User: The target is a nucleotidyl transferase AbiEii/AbiGii toxin family protein from Bacteroidota.

Target sequence: MTRCFVLSDLFAGKMHALVFRNWKSRVKGRDWYDFEWYVRNGTELNFDHLQERIRQFDGLELNKEQFIEKLKERLAHTDINAVKRDVQRFVVNPEELEIWSNDYFLQVADMIRFK

Starting antibody Fv: VH: EVQLVESGGGLVQPGGSLRLSCAASGFDFFRYPMNWVRQAPGKGLEWVGEIRLKVQDYTTHYAESVKGRFTISRDDSKNSLYLQMNSLKTEDTAVYYCARDIALLGRKSSRSISLYPWGQGTTVTVSS VL: DIVMTQTPLSLSVTPGQPASISCKSSQSLLSSDGKTYLNWVLQKPGQSPQRLIYEASNRASGVPDRFSGSGSGTDFTLKISRVEAEDVGVYYCMQSLSNPTFGQGTKLEIK

Computed backbone of the complex, before any changes:
């Protein structure tokens, strides 16, 4: 059995993908599902790790507040129905998607805890 | 399959104590607030209380009728919800259900969309 | 606490006929998020409660389409277009805007 990576680092990787993934016309509903999972789990986000990824891959220097602003822009303006349609292919229990709305994910973002 | 199974009910005298358990399976227990709801014989449903997530500091809320006497707790590593009942009264006689809560996350409060699933219930009888 | 009042408290219906249950709340169940926090729950004889309707009008997974919920603000209705034998039980409305509260229940019987 392989040891898993530290959850706070995995969360950082997922947050980088959620905010900066360039998928043109297709959303990745899995990124939204994993984001919700990490927040509900109470996993602390390793911001140092996230910041390093942003610098390396996107050439940007963001503080926590600036990152949260970018995250909220993405969450507020993505078509939530497209997100739900994409994730339905992978979710065993579709009842989990009943609460999904743009406002819901803005609330999820407000619950992020940093390491 | 999503399941909730209550246990720990029984006969107890007024003033006594009892601890109920609810075992969860088939879903990620840690992600959901949990509720206790009871039903007195021949009566309707009455909400007892809730416990929220670790990310919400496991905050609890109670119906006025049980506040100060009942304590809700959870152990996410065991997928288990608990109800500690102290200073029991004959009015506490009921079937006790646990129910999963689909709640919006918020800094101040969460709002429940619905309660489901419900367990099968465990019977508490408070009698001399 | 938000008081939930159901009418009727008992209903006897010939199989195949419609049924309607009213629920009134002591205050609006519409939240600033645009959602209405009204639920319908069925308790069949000898069983635990089960979810029927959430957000006033959304059928839960597995609930037959003969069940429909409607209403807004403080006035809500559950309708069964064609009652079947399996529909017997006690129907509760429940608000979840705040600490949950239930109506008194409506016992549905087959005539």
């Amino acid at each position: 059995m392989t040891r898993c990576f530290v959850l706070s680092d995995l969360f950082a990787g997922k947050m980088h993908a959620l905010v900066f993934r360039n998928w043109k016309s297709r959303v990745k509903g899995r990124d939204w599902y994993d984001f919700e999972w990490y927040v509900r789990n109470g996993t602390e986000l390793n911001f140092d790790h996230l910041q390093e990824r942003i610098r390396q891959f996107d050439g940007l220097e963001l503080n926590k507040e600036q990152f949260i602003e970018k995250l909220k822009e993405r969450l507020a303006h993505t078509d939530i129905n497209a997100v739900k349609r994409d994730v339905q292919r992978f979710v065993v229990n579709p009842e989990e998607l009943e609460i999904w709305s743009n406002d819901y994910f803005l609330q999820v973002a407000d619950m992020i805890r940093f390491k | 399959e999503v399941q909730l199974v209550e246990s720990g009910g029984g006969l107890v005298q007024p003033g006594g104590s009892l601890r109920l358990s609810c075992a969860a399976s088939g879903f990620d227990f840690f992600r959901y607030p949990m509720n206790w709801v009871r039903q007195a014989p021949g009566k309707g449903l009455e909400w007892v209380g809730e416990i929220r997530l670790k990310v919400q500091d496991y905050t609890t809320h109670y119906a006025e009728s049980v506040k100060g006497r009942f304590t809700i707790s959870r152990d996410d590593s065991k997928n288990s919800l608990y109800l500690q009942m102290n200073s029991l009264k004959t009015e506490d006689t009921a079937v006790y259900y646990c129910a999963r809560d689909i709640a919006l996350l918020g800094r101040k409060s969460s709002r429940s969309i619905s309660l489901y699933p419900w367990g099968q219930g465990t019977t508490v009888t408070v009698s001399s | 606490d938000i008081v939930m009042t159901q009418t009727p408290l008992s209903l006897s219906v010939t199989p195949g006929q419609p049924a309607s249950i009213s629920c009134k709340s002591s205050q609006s169940l519409l939240s600033s998020d645009g959602k209405t926090y009204l639920n319908w729950v069925l308790q069949k004889p000898g069983q635990s409660p089960q979810r029927l309707i959430y957000e006033a009008s959304n059928r839960a997974s597995g609930v037959p389409d003969r069940f429909s919920g409607s209403g807004s603000g403080t006035d809500f209705t559950l309708k069964i277009s064609r009652v079947e034998a399996e529909d017997v039980g006690v129907y509760y409305c429940m608000q979840s805007l705040s600490n949950p509260t239930f109506g008194q229940g409506t016992k549905l019987e087959i005539k």

Model: Every structure and outcome here is predicted, and none is measured.

User: Numbering runs sequentially along each chain, with H: and L: marking the antibody's heavy and light chains and target residues left unprefixed. What does H:Arg107Ser do?

Model: This CDR-H3 arginine only grazes Asp110 and Met111. The variant comes out level in the prediction, so the starting antibody remains the working design. Serine just reaches Gln107, and trading one faint contact for another probably matters little.

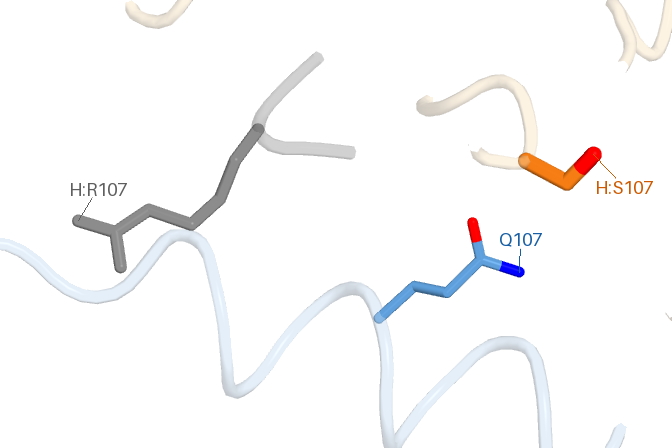
H:Arg107Ser near Gln107, with the old binder overlaid on the new pose, the old side chain gray, the new orange and the target blue. These views use one predicted model apiece and draw its polar contacts as dashes; some don't hold up in repeat predictions, and the text doesn't count them.

User: And H:Arg107Trp?

Model: Replacing the same loosely engaged arginine again gives a tie, and the change is not kept. Tryptophan rests against Met111, apparently without net benefit.

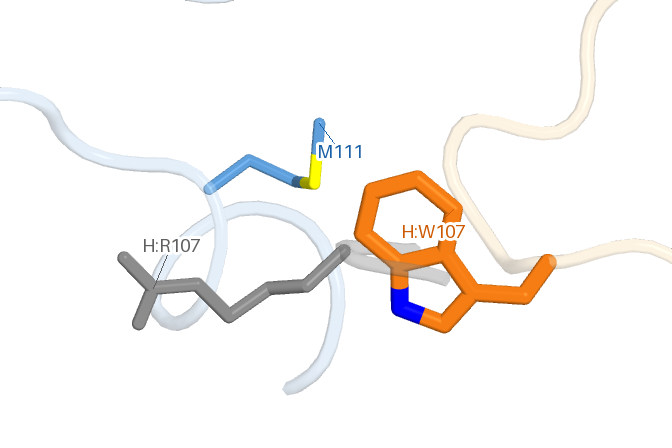
H:Arg107Trp beside Met111, with the old binder overlaid on the new pose.

User: What about H:Asp28Pro?

Model: The aspartate, in CDR-H1, brushes Trp37. The prediction hardly moves, and aspartate stays. Proline only skims Glu96, suggesting that neither residue contributes much directly.

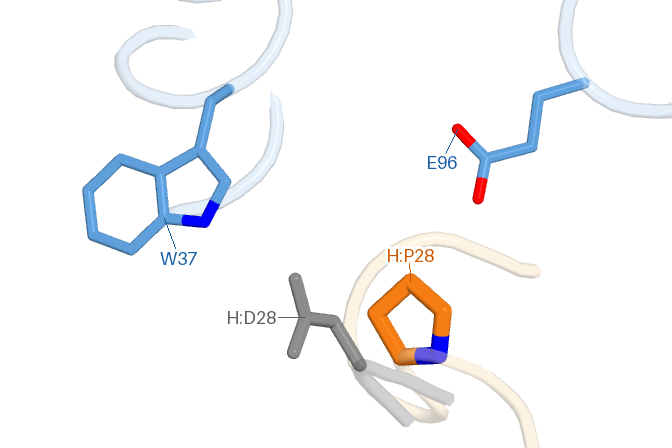
H:Asp28Pro with Trp37 and Glu96.

User: How does H:Ile102Leu + H:Gly106Ser fare?

Model: Both are in CDR-H3, where isoleucine lies against Ile99 and glycine grazes Gln107. The pair comes out far ahead in the prediction and becomes the working design. Leucine leans on Glu95, while serine brushes Met111. Elsewhere, H:Arg100 settles against Glu95, H:Val2 meets Asn93, and the H:Gly26 backbone hydrogen-bonds to Asn93. A closer fit along this stretch may explain the gain, but neither change can be credited alone.

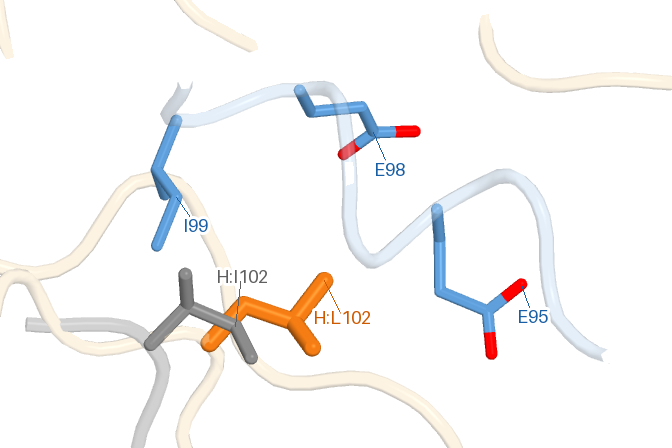
H:Ile102Leu among Glu95, Glu98 and Ile99.

User: What happens with H:Lys108Asp?

Model: This CDR-H3 lysine has no lasting contact with the target. The variant falls behind in the prediction and is dropped. Aspartate finds no partner either. Although H:Tyr32 and H:Val55 gain contacts, H:Arg111 loses its hydrogen bond to Gln107, and packing is lost at Glu95 and Ile99. Reversing the charge may shift the loop.

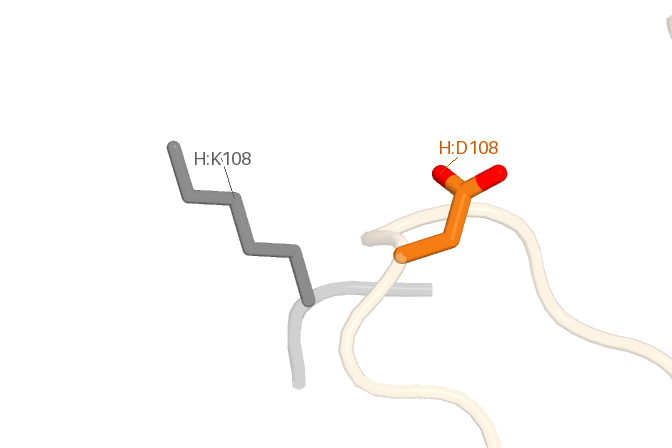
H:Lys108Asp, with the old binder overlaid on the new pose and no target residue near enough to draw.

User: And L:Lys35Val + L:Tyr54Glu?

Model: The CDR-L1 lysine skims Glu98 and Ser101, and the framework tyrosine rests on Glu98. This pair comes out far behind and is discarded. Its placement on the target is too uncertain to describe contacts. A new acid near Glu98 could be repelled, though the two effects cannot be separated.

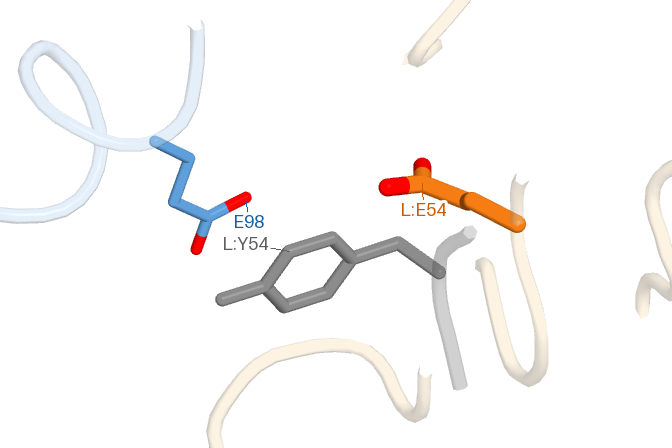
L:Tyr54Glu with Glu98.

User: What does H:Leu105Pro do?

Model: This CDR-H3 leucine nestles among Val39, Arg40, Tyr104, Val108 and Met111. The prediction puts the variant behind, so leucine stays. Proline keeps no stable contact, and H:Ala103 loses its backbone hydrogen bond to Arg40, although H:Leu102 gains one. Vacating a largely hydrophobic patch is the likely cost, perhaps compounded by proline's constrained backbone.

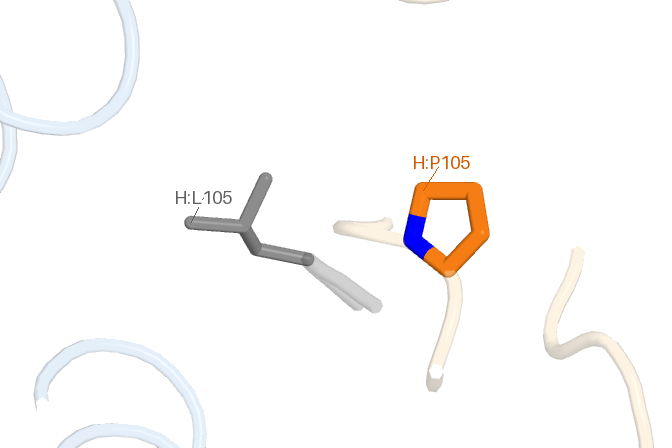
H:Leu105Pro, with the old binder overlaid on the new pose and no target residue within drawing range.

User: How about L:Lys35Arg?

Model: The lysine makes only glancing contact with Glu98 and Ser101. Arginine comes out ahead in the prediction and joins the working design. It hydrogen-bonds to Ser101 and the Ile99 backbone, while H:Arg111 loses its bond to Gln107. Its longer reach and multiple donors probably suit these acceptors better.

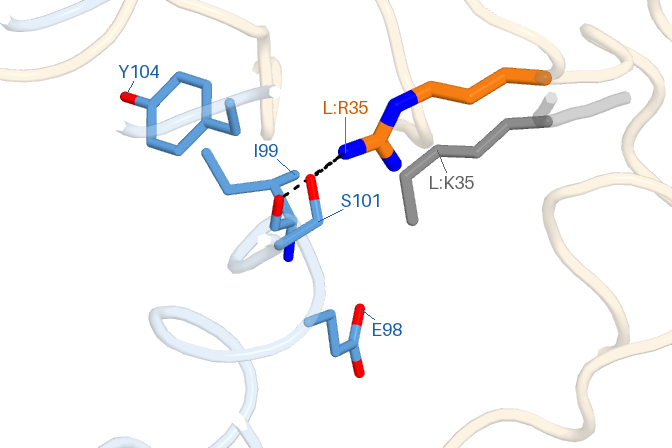
L:Lys35Arg with Glu98, Ile99, Ser101 and Tyr104.

User: What of H:Ala103Trp + H:Tyr116Asn?

Model: In CDR-H3, the alanine's backbone hydrogen-bonds to Arg40 and the tyrosine lies against Glu95. The variant lands far behind and is set aside. Tryptophan merely grazes Arg40, Ile99 and Tyr104, without the backbone bond, while asparagine hydrogen-bonds to Glu95. H:Leu104 also leaves Ile99, and H:Leu105 leaves Arg40. The bulky ring may displace the loop, but losing the tyrosine could matter too.

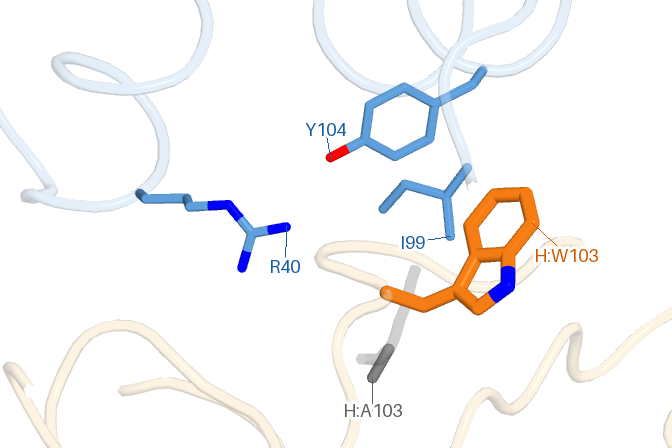
H:Ala103Trp near Arg40, Ile99 and Tyr104.

User: And H:Asp28Tyr?

Model: The aspartate now lightly touches Tyr33 and Trp37. Tyrosine comes out behind in the prediction and is not adopted. It only brushes Tyr33, while H:Val55 gains contact with Met111 and H:Asp57 forms a salt bridge with Arg113. These contacts do not explain the setback.

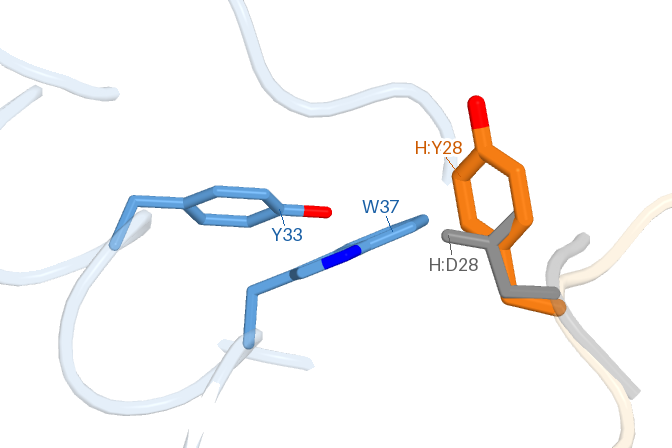
H:Asp28Tyr beside Tyr33 and Trp37.

User: What happens with L:Arg35Ile?

Model: The arginine hydrogen-bonds to Ser101 and the Ile99 backbone. The variant falls behind, so arginine remains. Isoleucine has no persistent contact, and its short, nonpolar side chain cannot supply those bonds, which likely accounts for the loss.

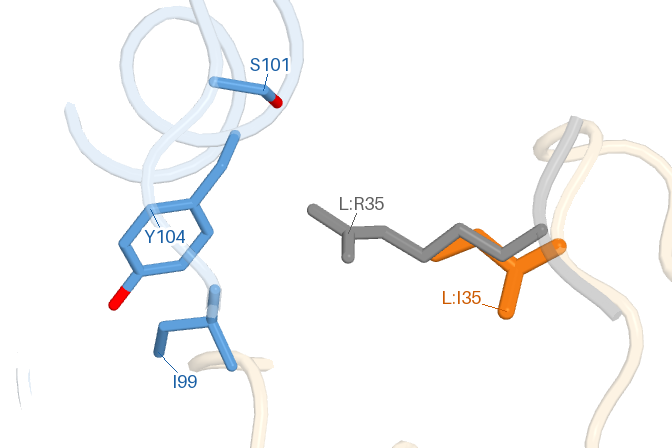
L:Arg35Ile with Ile99, Ser101 and Tyr104.

User: How does H:Arg107Ser fare in the current working design?

Model: Here the arginine rests on Met111. The prediction is about even, and the working design is unchanged. Serine skims Asp110 and Met111, while H:Ser106 gains a hydrogen bond to Gln107 that may offset the lost packing.

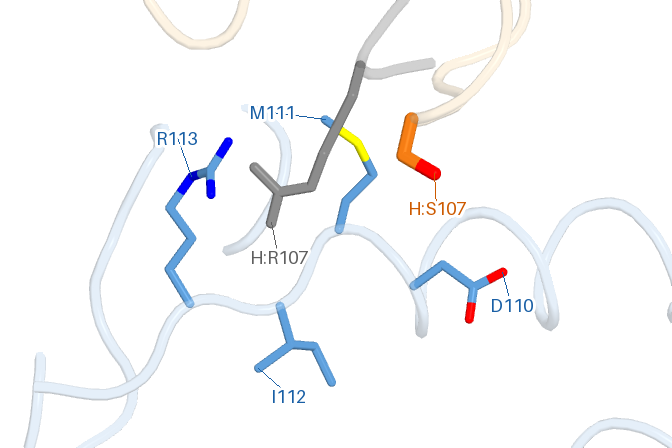
H:Arg107Ser near Asp110, Met111, Ile112 and Arg113.

User: What about H:Tyr32His + H:Arg100Lys?

Model: The CDR-H1 tyrosine grazes Glu96, and the CDR-H3 arginine forms a salt bridge with Glu95. Together the changes come out behind, and neither is kept. Histidine still grazes Glu96, but lysine scarcely reaches Glu95. Losing the bridge plausibly outweighs new packing by H:Val55 and H:Leu102, although histidine may share responsibility.

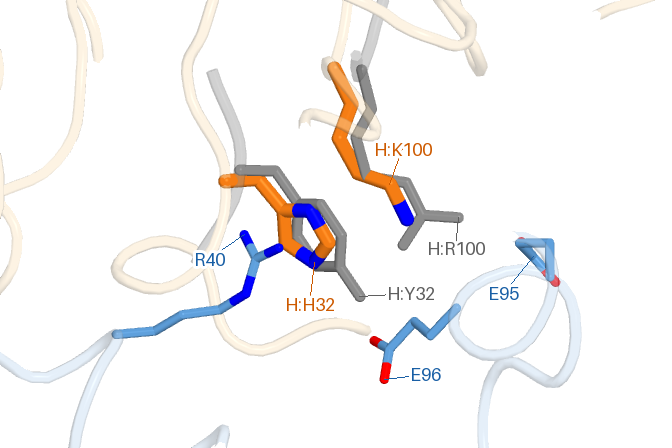
H:Tyr32His + H:Arg100Lys with Arg40, Glu95 and Glu96.

User: And H:Arg107Phe?

Model: The arginine lies against Met111. Phenylalanine ends up behind in the prediction and is dropped. It rests on the same methionine, so the contacts offer no explanation, and bulk alone seems unlikely given tryptophan's tie in the starting design.

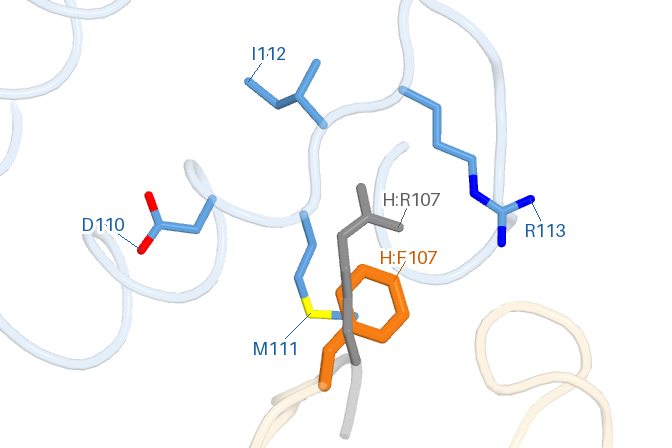
H:Arg107Phe near Asp110, Met111, Ile112 and Arg113.

User: What does H:Leu105Gln + L:Arg35Trp do?

Model: The leucine sits among Val39, Arg40, Tyr104 and Met111, and the arginine bonds to Ser101 and the Ile99 backbone. The prediction places this pair far behind, and it is discarded. No reliable binding arrangement emerges. Putting a polar amide in a hydrophobic patch while removing arginine's donors probably weakens two anchors at once, in unknown proportions.

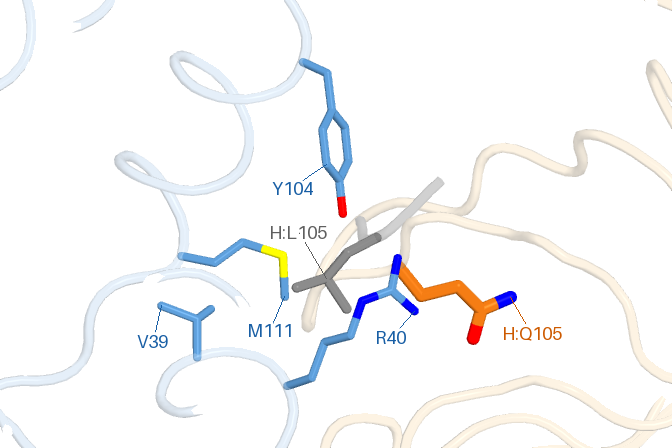
H:Leu105Gln with Val39, Arg40, Tyr104 and Met111, the variant overlaid on the earlier design's pose.

User: How about H:Tyr32Asp?

Model: The tyrosine makes only faint contact with Glu96. Aspartate comes out ahead in the prediction and enters the working design. It forms a salt bridge with Arg40, so the gain likely comes from giving an underused position a complementary charge.

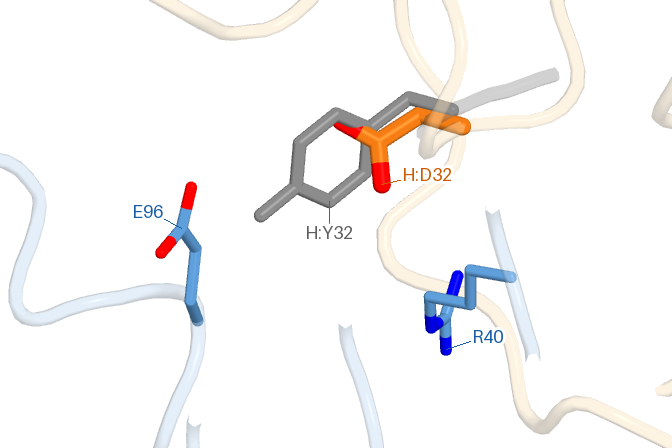
H:Tyr32Asp with Arg40 and Glu96.

User: Which design is best overall?

Model: The one carrying H:Tyr32Asp + H:Ile102Leu + H:Gly106Ser + L:Lys35Arg. It comes out far ahead of the start in the prediction, with a confidently modelled interface.

Its sequence: VH: EVQLVESGGGLVQPGGSLRLSCAASGFDFFRDPMNWVRQAPGKGLEWVGEIRLKVQDYTTHYAESVKGRFTISRDDSKNSLYLQMNSLKTEDTAVYYCARDLALLSRKSSRSISLYPWGQGTTVTVSS VL: DIVMTQTPLSLSVTPGQPASISCKSSQSLLSSDGRTYLNWVLQKPGQSPQRLIYEASNRASGVPDRFSGSGSGTDFTLKISRVEAEDVGVYYCMQSLSNPTFGQGTKLEIK

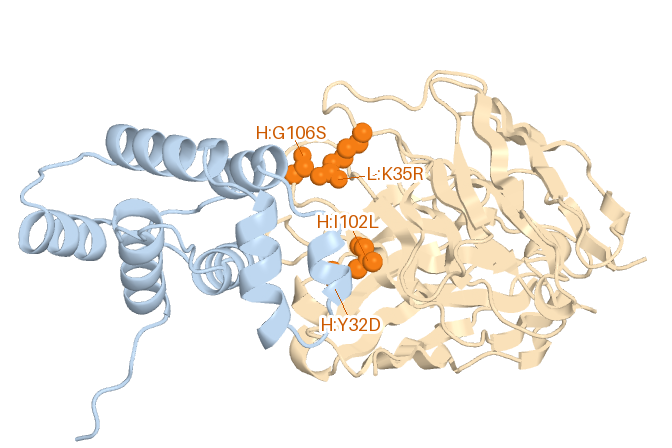
The whole final complex, with the target pale blue, the binder pale orange and side chains that differ from the start as orange spheres.

User: What does this target want from a binder?

Model: The predictions favor hydrophobic CDR-H3 contacts surrounded by matched polar groups. H:Leu105 covers the patch around Val39, Tyr104 and Met111, while H:Leu104 and H:Ile113 meet Ile99. Arg40 pairs with an acid at H:32 and the backbone of the small H:Ala103. Glu95 engages H:Arg100, H:Tyr116 and H:Leu102, the last favored together with H:Ser106. At L:35, arginine supplies donors for Ser101 and the Ile99 backbone.

Other modelled contacts go untested: H:Phe30 against Trp37, H:Arg31 bridging to Glu36 and Glu96, and L:Arg51 bridging to Glu98.

The predictions disfavor proline at H:105, isoleucine at L:35, aspartate at H:108 and tyrosine at H:28, and aromatic rings at H:107 bring no gain. Judging only from paired changes, they also caution against bulk at H:103, lysine at H:100, glutamine at H:105 and an acid replacing L:Tyr54 beside Glu98.